Client: The target is a thioredoxin family protein from Kangiella: MPNREEIILYTTFGCHLCEQVEAMIFALNEKKNLTKTHEVIAFDIIDDEKILEEYRTTIPVLKNRTTNEKLFWPFTFEELEKWFYRS

The starting nanobody, numbered sequentially along its chain, is: QVQLQESGGGLVQAGGSLRLSCAASGRTISTYILGWFRQAPGKEREFVAAVGSRTGSTYNADSVKGRFTISRDNAKNTVSLQMNSLKPEDTAVYYCAAFERDGSGVLGYAYWGQGTQVTVSS

A model of the two together, with the target as the first chain:
Amino acid sequence: MPNREEIILYTTFGCHLCEQVEAMIFALNEKKNLTKTHEVIAFDIIDDEKILEEYRTTIPVLKNRTTNEKLFWPFTFEELEKWFYRS
Amino acid sequence: QVQLQESGGGLVQAGGSLRLSCAASGRTISTYILGWFRQAPGKEREFVAAVGSRTGSTYNADSVKGRFTISRDNAKNTVSLQMNSLKPEDTAVYYCAAFERDGSGVLGYAYWGQGTQVTVSS
């Protein structure tokens, strides 16, 4: 398979903003066919004590696993798209 | 397999309201993220609104914010779109969609309706 950039969405159950970000990602996929170039993996922060400590107050957070670049809420749809498709 | 069928489209004057409904069959959709998309002639399909399954939080496209409200009724296995203050630029075929994660993969499976026409006259 082609190399797809791995993106982690740090989330947990009950996170309203995290669900909003998931909806934005679905919308981006319909616009840009995101799955051709990216894989987005939800990670529940409760599942790892170090991850929970790092992100408990900042979720939703997107992280590019390869570059370690992060995107923190708040952001617009345009900012999200630019972040996925940086030049 | 989920089948989605939209209803409630039609012709309405600018400033008016319409309520679209989408009925799901084959499976319950209570765990799916649900959305509405639209496609105007000569344009790409665009996102309108979505509602989550876990908290019921919503996200609306900027072009419809404050005018459209998405809602879900898990008991009836439906999703609806209340469209107020309609404008001619809202004229489009409106599509209902349901999205299921693939394990931890956020972008899993998508199911689409056949669409319903909304025409807003001036």

Consultant: Every structure and change in binding described here is predicted, not measured.

Client: Does a binder with I to R at position 33, F to Y at position 99 and S to Y at position 104 outperform the start?

Consultant: No, it is predicted to underperform badly. Originally, binder I33 and F99 rest against target E22 and F26, and binder S104 shares a backbone hydrogen bond with target A42. The variant cannot be placed reliably, so no single mutation can be blamed. The start remains our reference, the best design so far.

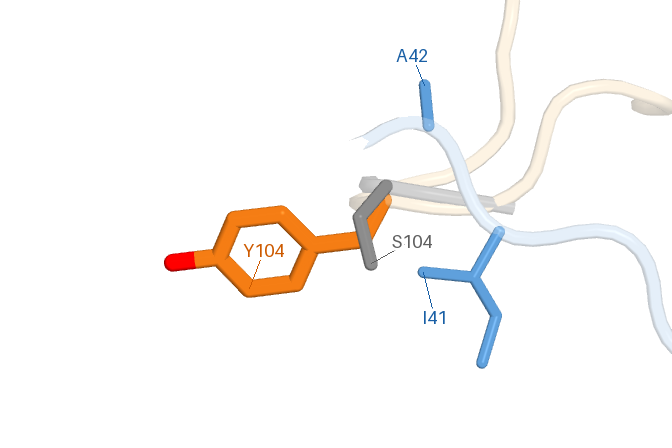
S to Y at position 104, with the old side chain gray, the new one orange, and target I41 and A42 blue. In every panel, a dashed line is a polar contact in that particular model; a bond that most other predictions lack is treated as absent in the text.

Client: Good or bad for binding: S to T at position 57, V to F at position 106 and L to N at position 107?

Consultant: Bad, in the prediction. Binder T57 still hydrogen-bonds to target H16, but F106, while reaching more of the helix, loses valine's backbone bond to target V40. Binder N107 keeps only target T35 of leucine's four partners. Disturbed backbone pairing is a plausible cost, and the reference stays.

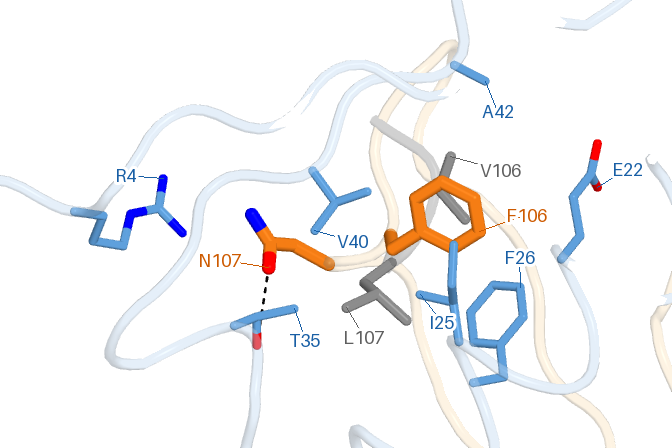
V to F at position 106 and L to N at position 107, with target I25, F26, T35 and V40.

Client: Would S to H at position 57, Y to S at position 59 and S to F at position 104 make the binder better?

Consultant: Probably not; it looks far worse, with no dependable binding arrangement. In the reference, binder S57 and S104 hydrogen-bond to the target backbone, while Y59 covers target Q20, A23 and M24. Removing that ring may hurt, but this round cannot isolate it.

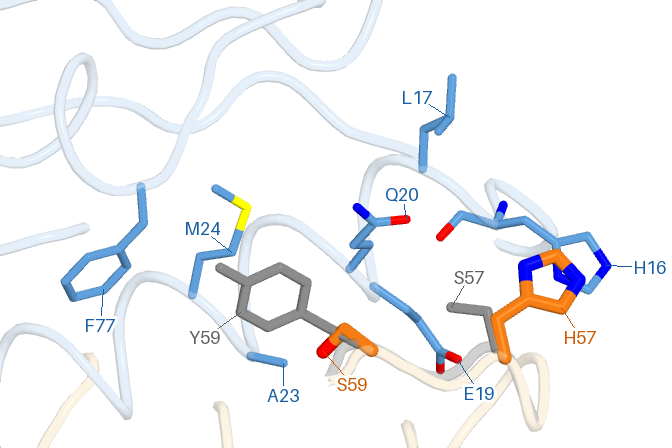
S to H at position 57 and Y to S at position 59, overlaid on the earlier pose beside target H16, Q20, A23 and M24.

Client: Characterise the effect of G to N at position 105.

Consultant: Favourable: predicted binding improves. The binder's glycine only grazes target V40 and I41, whereas asparagine lies against I41. Binder S53 also gains a hydrogen bond to target E19. A side chain here probably improves the fit along the target's strand. This becomes the reference.

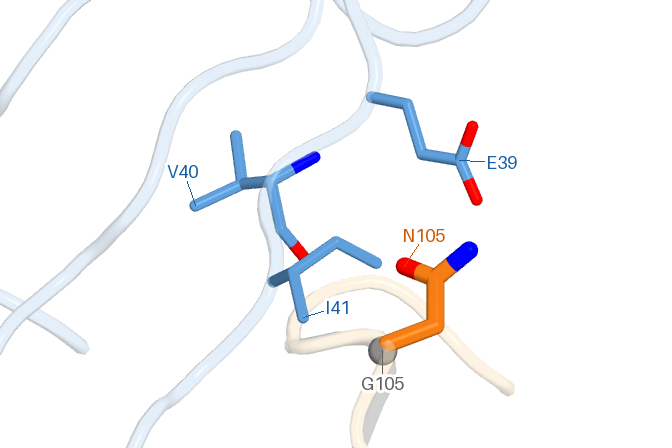
G to N at position 105, with target E39, V40 and I41.

Client: Does a variant with I to L at position 33, R to I at position 54 and S to A at position 57 outperform that reference?

Consultant: Yes, it is predicted to, and all three mutations carry forward. Binder L33 adds target A23 to its contacts with E22 and F26. Binder I54 gives up salt bridges to target E19 and E22 but stays against F13 and E19, while binder A57 trades a hydrogen bond to target H16 for contact with E19. Elsewhere, binder R45 pairs with target E30. Better nonpolar fit may outweigh the lost polar bonds.

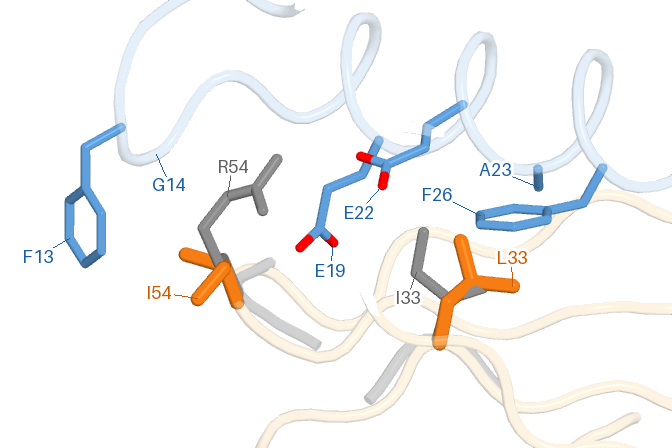
R to I at position 54 and I to L at position 33, with target F13, E19, E22, A23 and F26.

Client: Is N to D at position 105 good or bad for binding?

Consultant: Bad, as modelled, so N105 stays. Aspartate has nearly the same shape, but it loses the contact with target I41 and puts a negative charge near target E39. Repulsion is the likely cause, though a few contacts elsewhere also disappear.

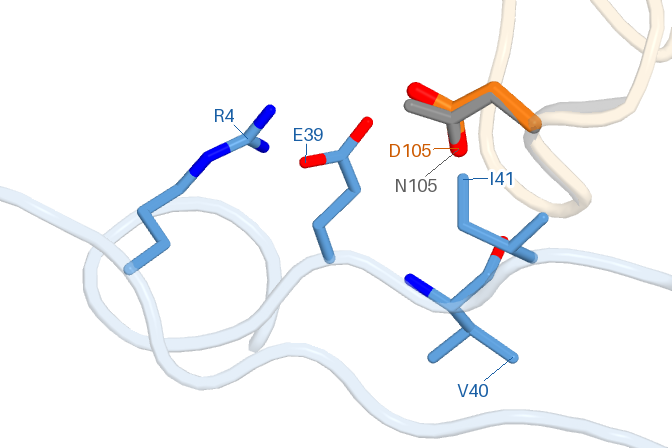
N to D at position 105, with target R4, E39, V40 and I41.

Client: Would L to I at position 33, I to R at position 54 and N to G at position 105 improve the binder?

Consultant: Probably not; predicted binding is much poorer. Binder I33 and G105 only skim the helix and strand that L33 and N105 lean on, and R54 recovers no salt bridge. The loss may reflect looser packing in several places at once.

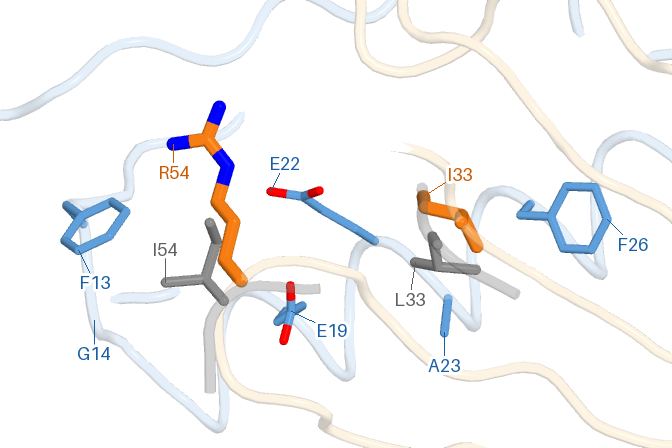
I to R at position 54 and L to I at position 33, with target F13, E19, E22, A23 and F26.

Client: What is the effect of T to S at position 28, S to P at position 53 and F to L at position 99?

Consultant: Favourable: computed binding improves, making this the reference. Binder position 28 has no lasting target contact either way, and P53 loses serine's backbone bond to target E19. Binder L99 still meets target F26, now joined by binder F37 and A97. Leucine may let that ring settle among more neighbours, but the credit belongs to the set.

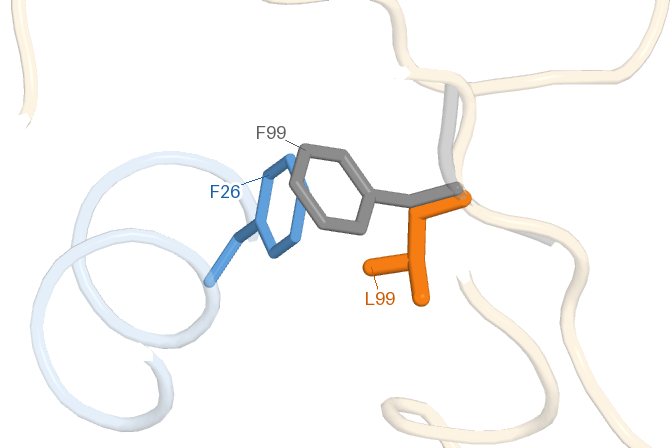
F to L at position 99, with target F26.

Client: Does the variant with L to G at position 33, P to L at position 53 and A to Y at position 97 beat the reference?

Consultant: No, it is expected to bind less well. Binder G33 abandons target A23 and F26, and L53, like proline, hardly reaches target E19. Binder Y97 keeps contact with target F26, and others join it, but binder G56 loses its bond to target E19. More neighbours for F26 apparently cannot offset the losses.

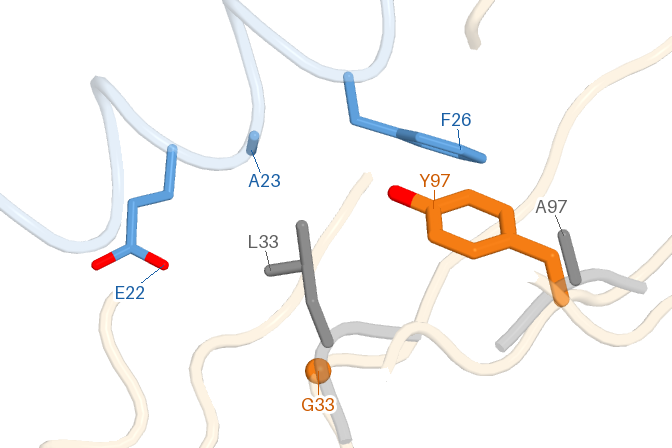
L to G at position 33 and A to Y at position 97, with target E22, A23 and F26.

Client: Good or bad: G to E at position 52, T to L at position 58 and S to G at position 104?

Consultant: Very bad, by prediction, and the binder shifts. Where glycine takes little room, binder E52 presses a negative charge against target E19, a plausible cause. Binder position 58 has little contact to lose, and G104 retains the backbone bond to target A42.

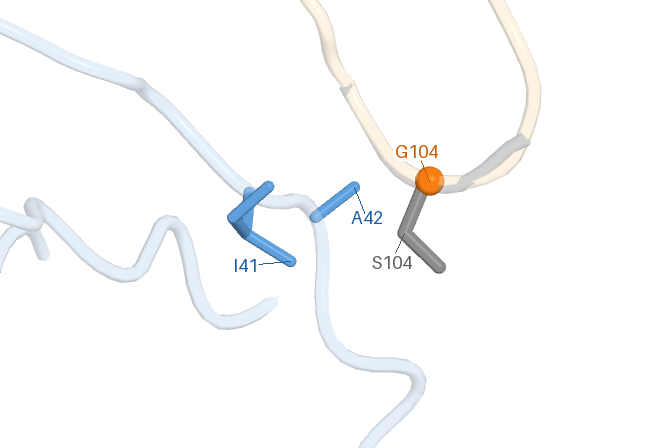
S to G at position 104, with target I41 and A42.

Client: Would L to V at position 99, S to V at position 104 and N to A at position 105 make it better?

Consultant: Probably not; predicted binding looks unchanged, so the reference holds. Binder V99 still touches target F26. Binder A105 loses asparagine's hydrogen bond to target E39 and its packing with I41, but binder V104 picks up I41 while keeping its backbone bond, which may compensate.

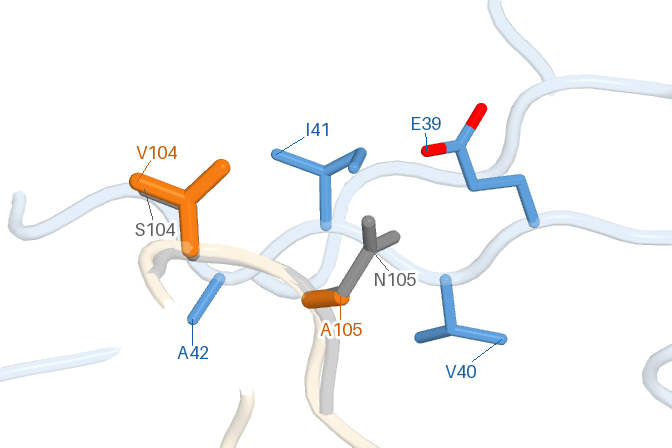
S to V at position 104 and N to A at position 105, with target E39, V40, I41 and A42.

Client: Characterise L to I at position 33, P to S at position 53 and N to G at position 105.

Consultant: Strongly unfavourable: modelled binding suffers. Binder I33 swaps target A23 for E22, and position 53 remains marginal. Binder G105 loses target E39 and I41 and takes over the bond to A42 from binder S104, while binder V106 loses its bond to target V40. The strand pairing seems to slip, which could explain the drop.

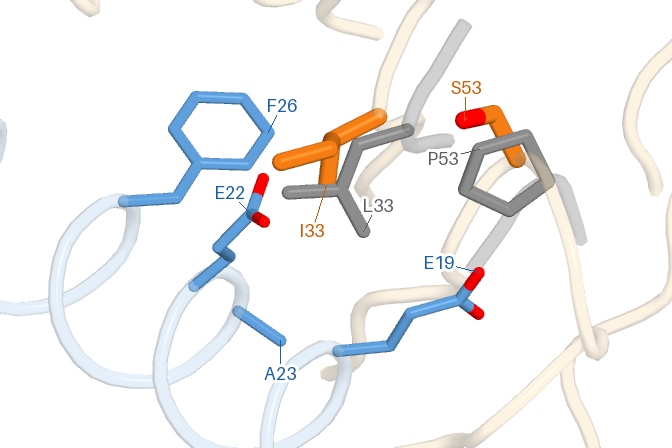
L to I at position 33 and P to S at position 53, with target E19, E22, A23 and F26.

Client: Does L to S at position 99 alone outperform the reference?

Consultant: No, it is predicted to fall far short. Serine loses leucine's contact with target F26, binder L33 and F37 also leave that ring, and the binder moves. A hydrophobic side chain here appears to hold the whole cluster together.

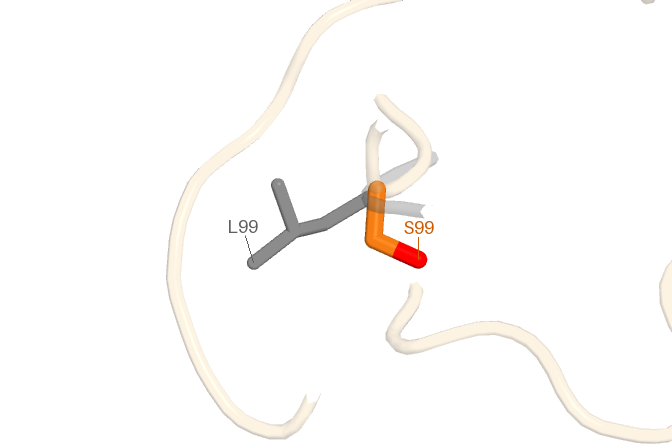
L to S at position 99, with the old binder overlaid on the new pose.

Client: Good or bad for binding: L to S at position 107?

Consultant: Neither, in the prediction, so leucine stays. Binder L107 lies against target I25, N29, L34 and T35, while serine merely brushes I25 and T35. That patch apparently contributes less than its contacts suggest.

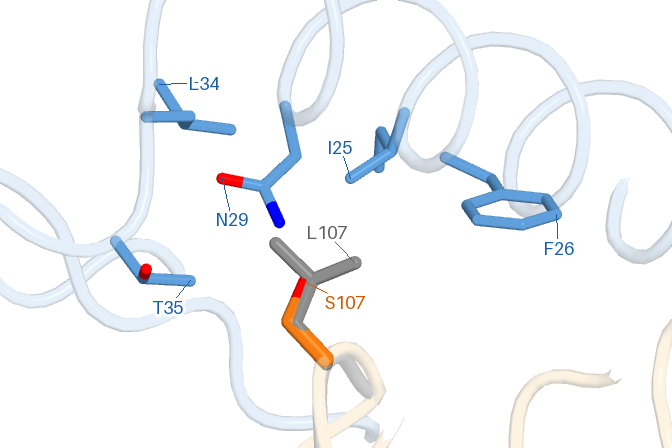
L to S at position 107, with target I25, N29, L34 and T35.

Client: Would L to I at position 107 make the binder better?

Consultant: Probably not; it looks unchanged, and the reference stands. Isoleucine keeps target I25, N29 and T35 and loses L34, consistent with a tolerant position.

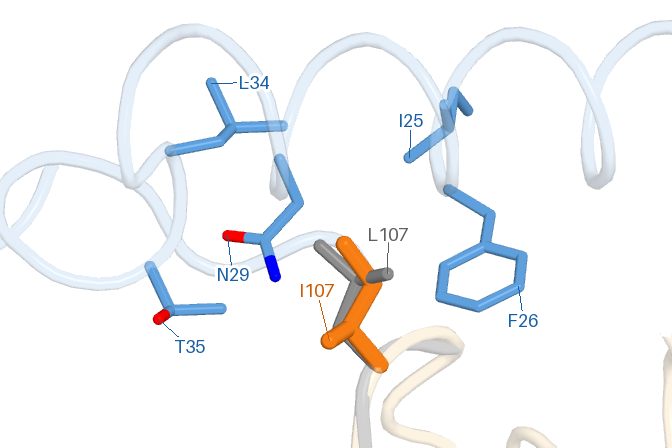
L to I at position 107, with target I25, N29, L34 and T35.

Client: How do L to Y at position 33, G to E at position 56 and S to M at position 104 affect binding?

Consultant: The effect is neutral: computed binding is about the same, and none is kept. Binder Y33 retains target A23 and F26, adds E19 and E22, and hydrogen-bonds to E22, but binder A97 loses target F26. Binder E56 and M104 keep their backbone bonds, perhaps explaining why they are tolerated.

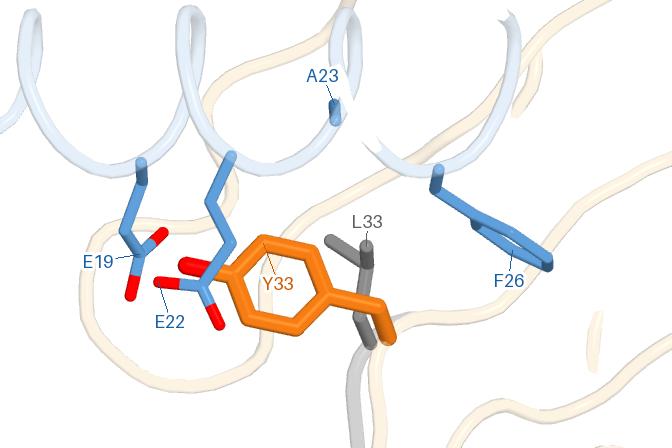
L to Y at position 33, with target E19, E22, A23 and F26.

Client: Which design is best overall?

Consultant: The one from round eight, predicted to bind far better than the start, with a confidently modelled interface. Its new residues are S28, L33, P53, I54, A57, L99 and N105: QVQLQESGGGLVQAGGSLRLSCAASGRSISTYLLGWFRQAPGKEREFVAAVGPITGATYNADSVKGRFTISRDNAKNTVSLQMNSLKPEDTAVYYCAALERDGSNVLGYAYWGQGTQVTVSS

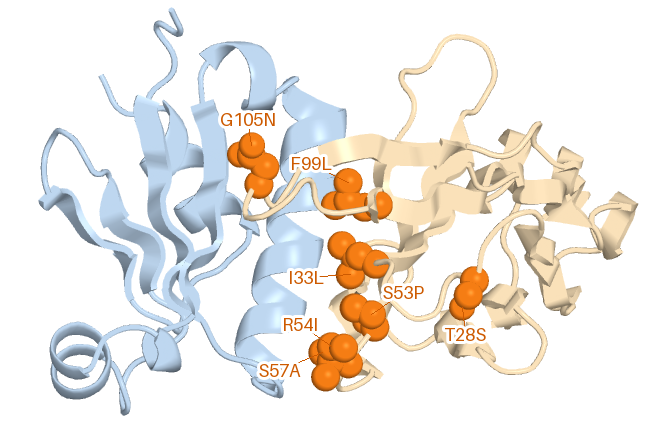
The final complex, with the target pale blue, the binder pale orange and side chains that differ from the start as orange spheres.

Client: What does this target want from a binder?

Consultant: The predictions favour a hydrophobic cluster around target F26, formed by binder positions 33, 37, 97 and 99. Leucine suits 99, and valine passes in combination. Position 33 seems to need the reach of leucine or tyrosine, though it never changes alone.

They also favour backbone bonds from binder 104 and 106 to target A42 and V40, with a neutral side chain such as asparagine at binder 105. Binder 54 to 57 hold target E19, largely through backbone bonds, while binder R45 and R101 form salt bridges with target E30 and E22. Binder 107 tolerates serine or isoleucine.

On the binder, avoid serine at 99 and glycine or aspartate at 105. On the weaker evidence of combined mutations, also avoid an acid at 52, phenylalanine at 106 and removing the ring at 59.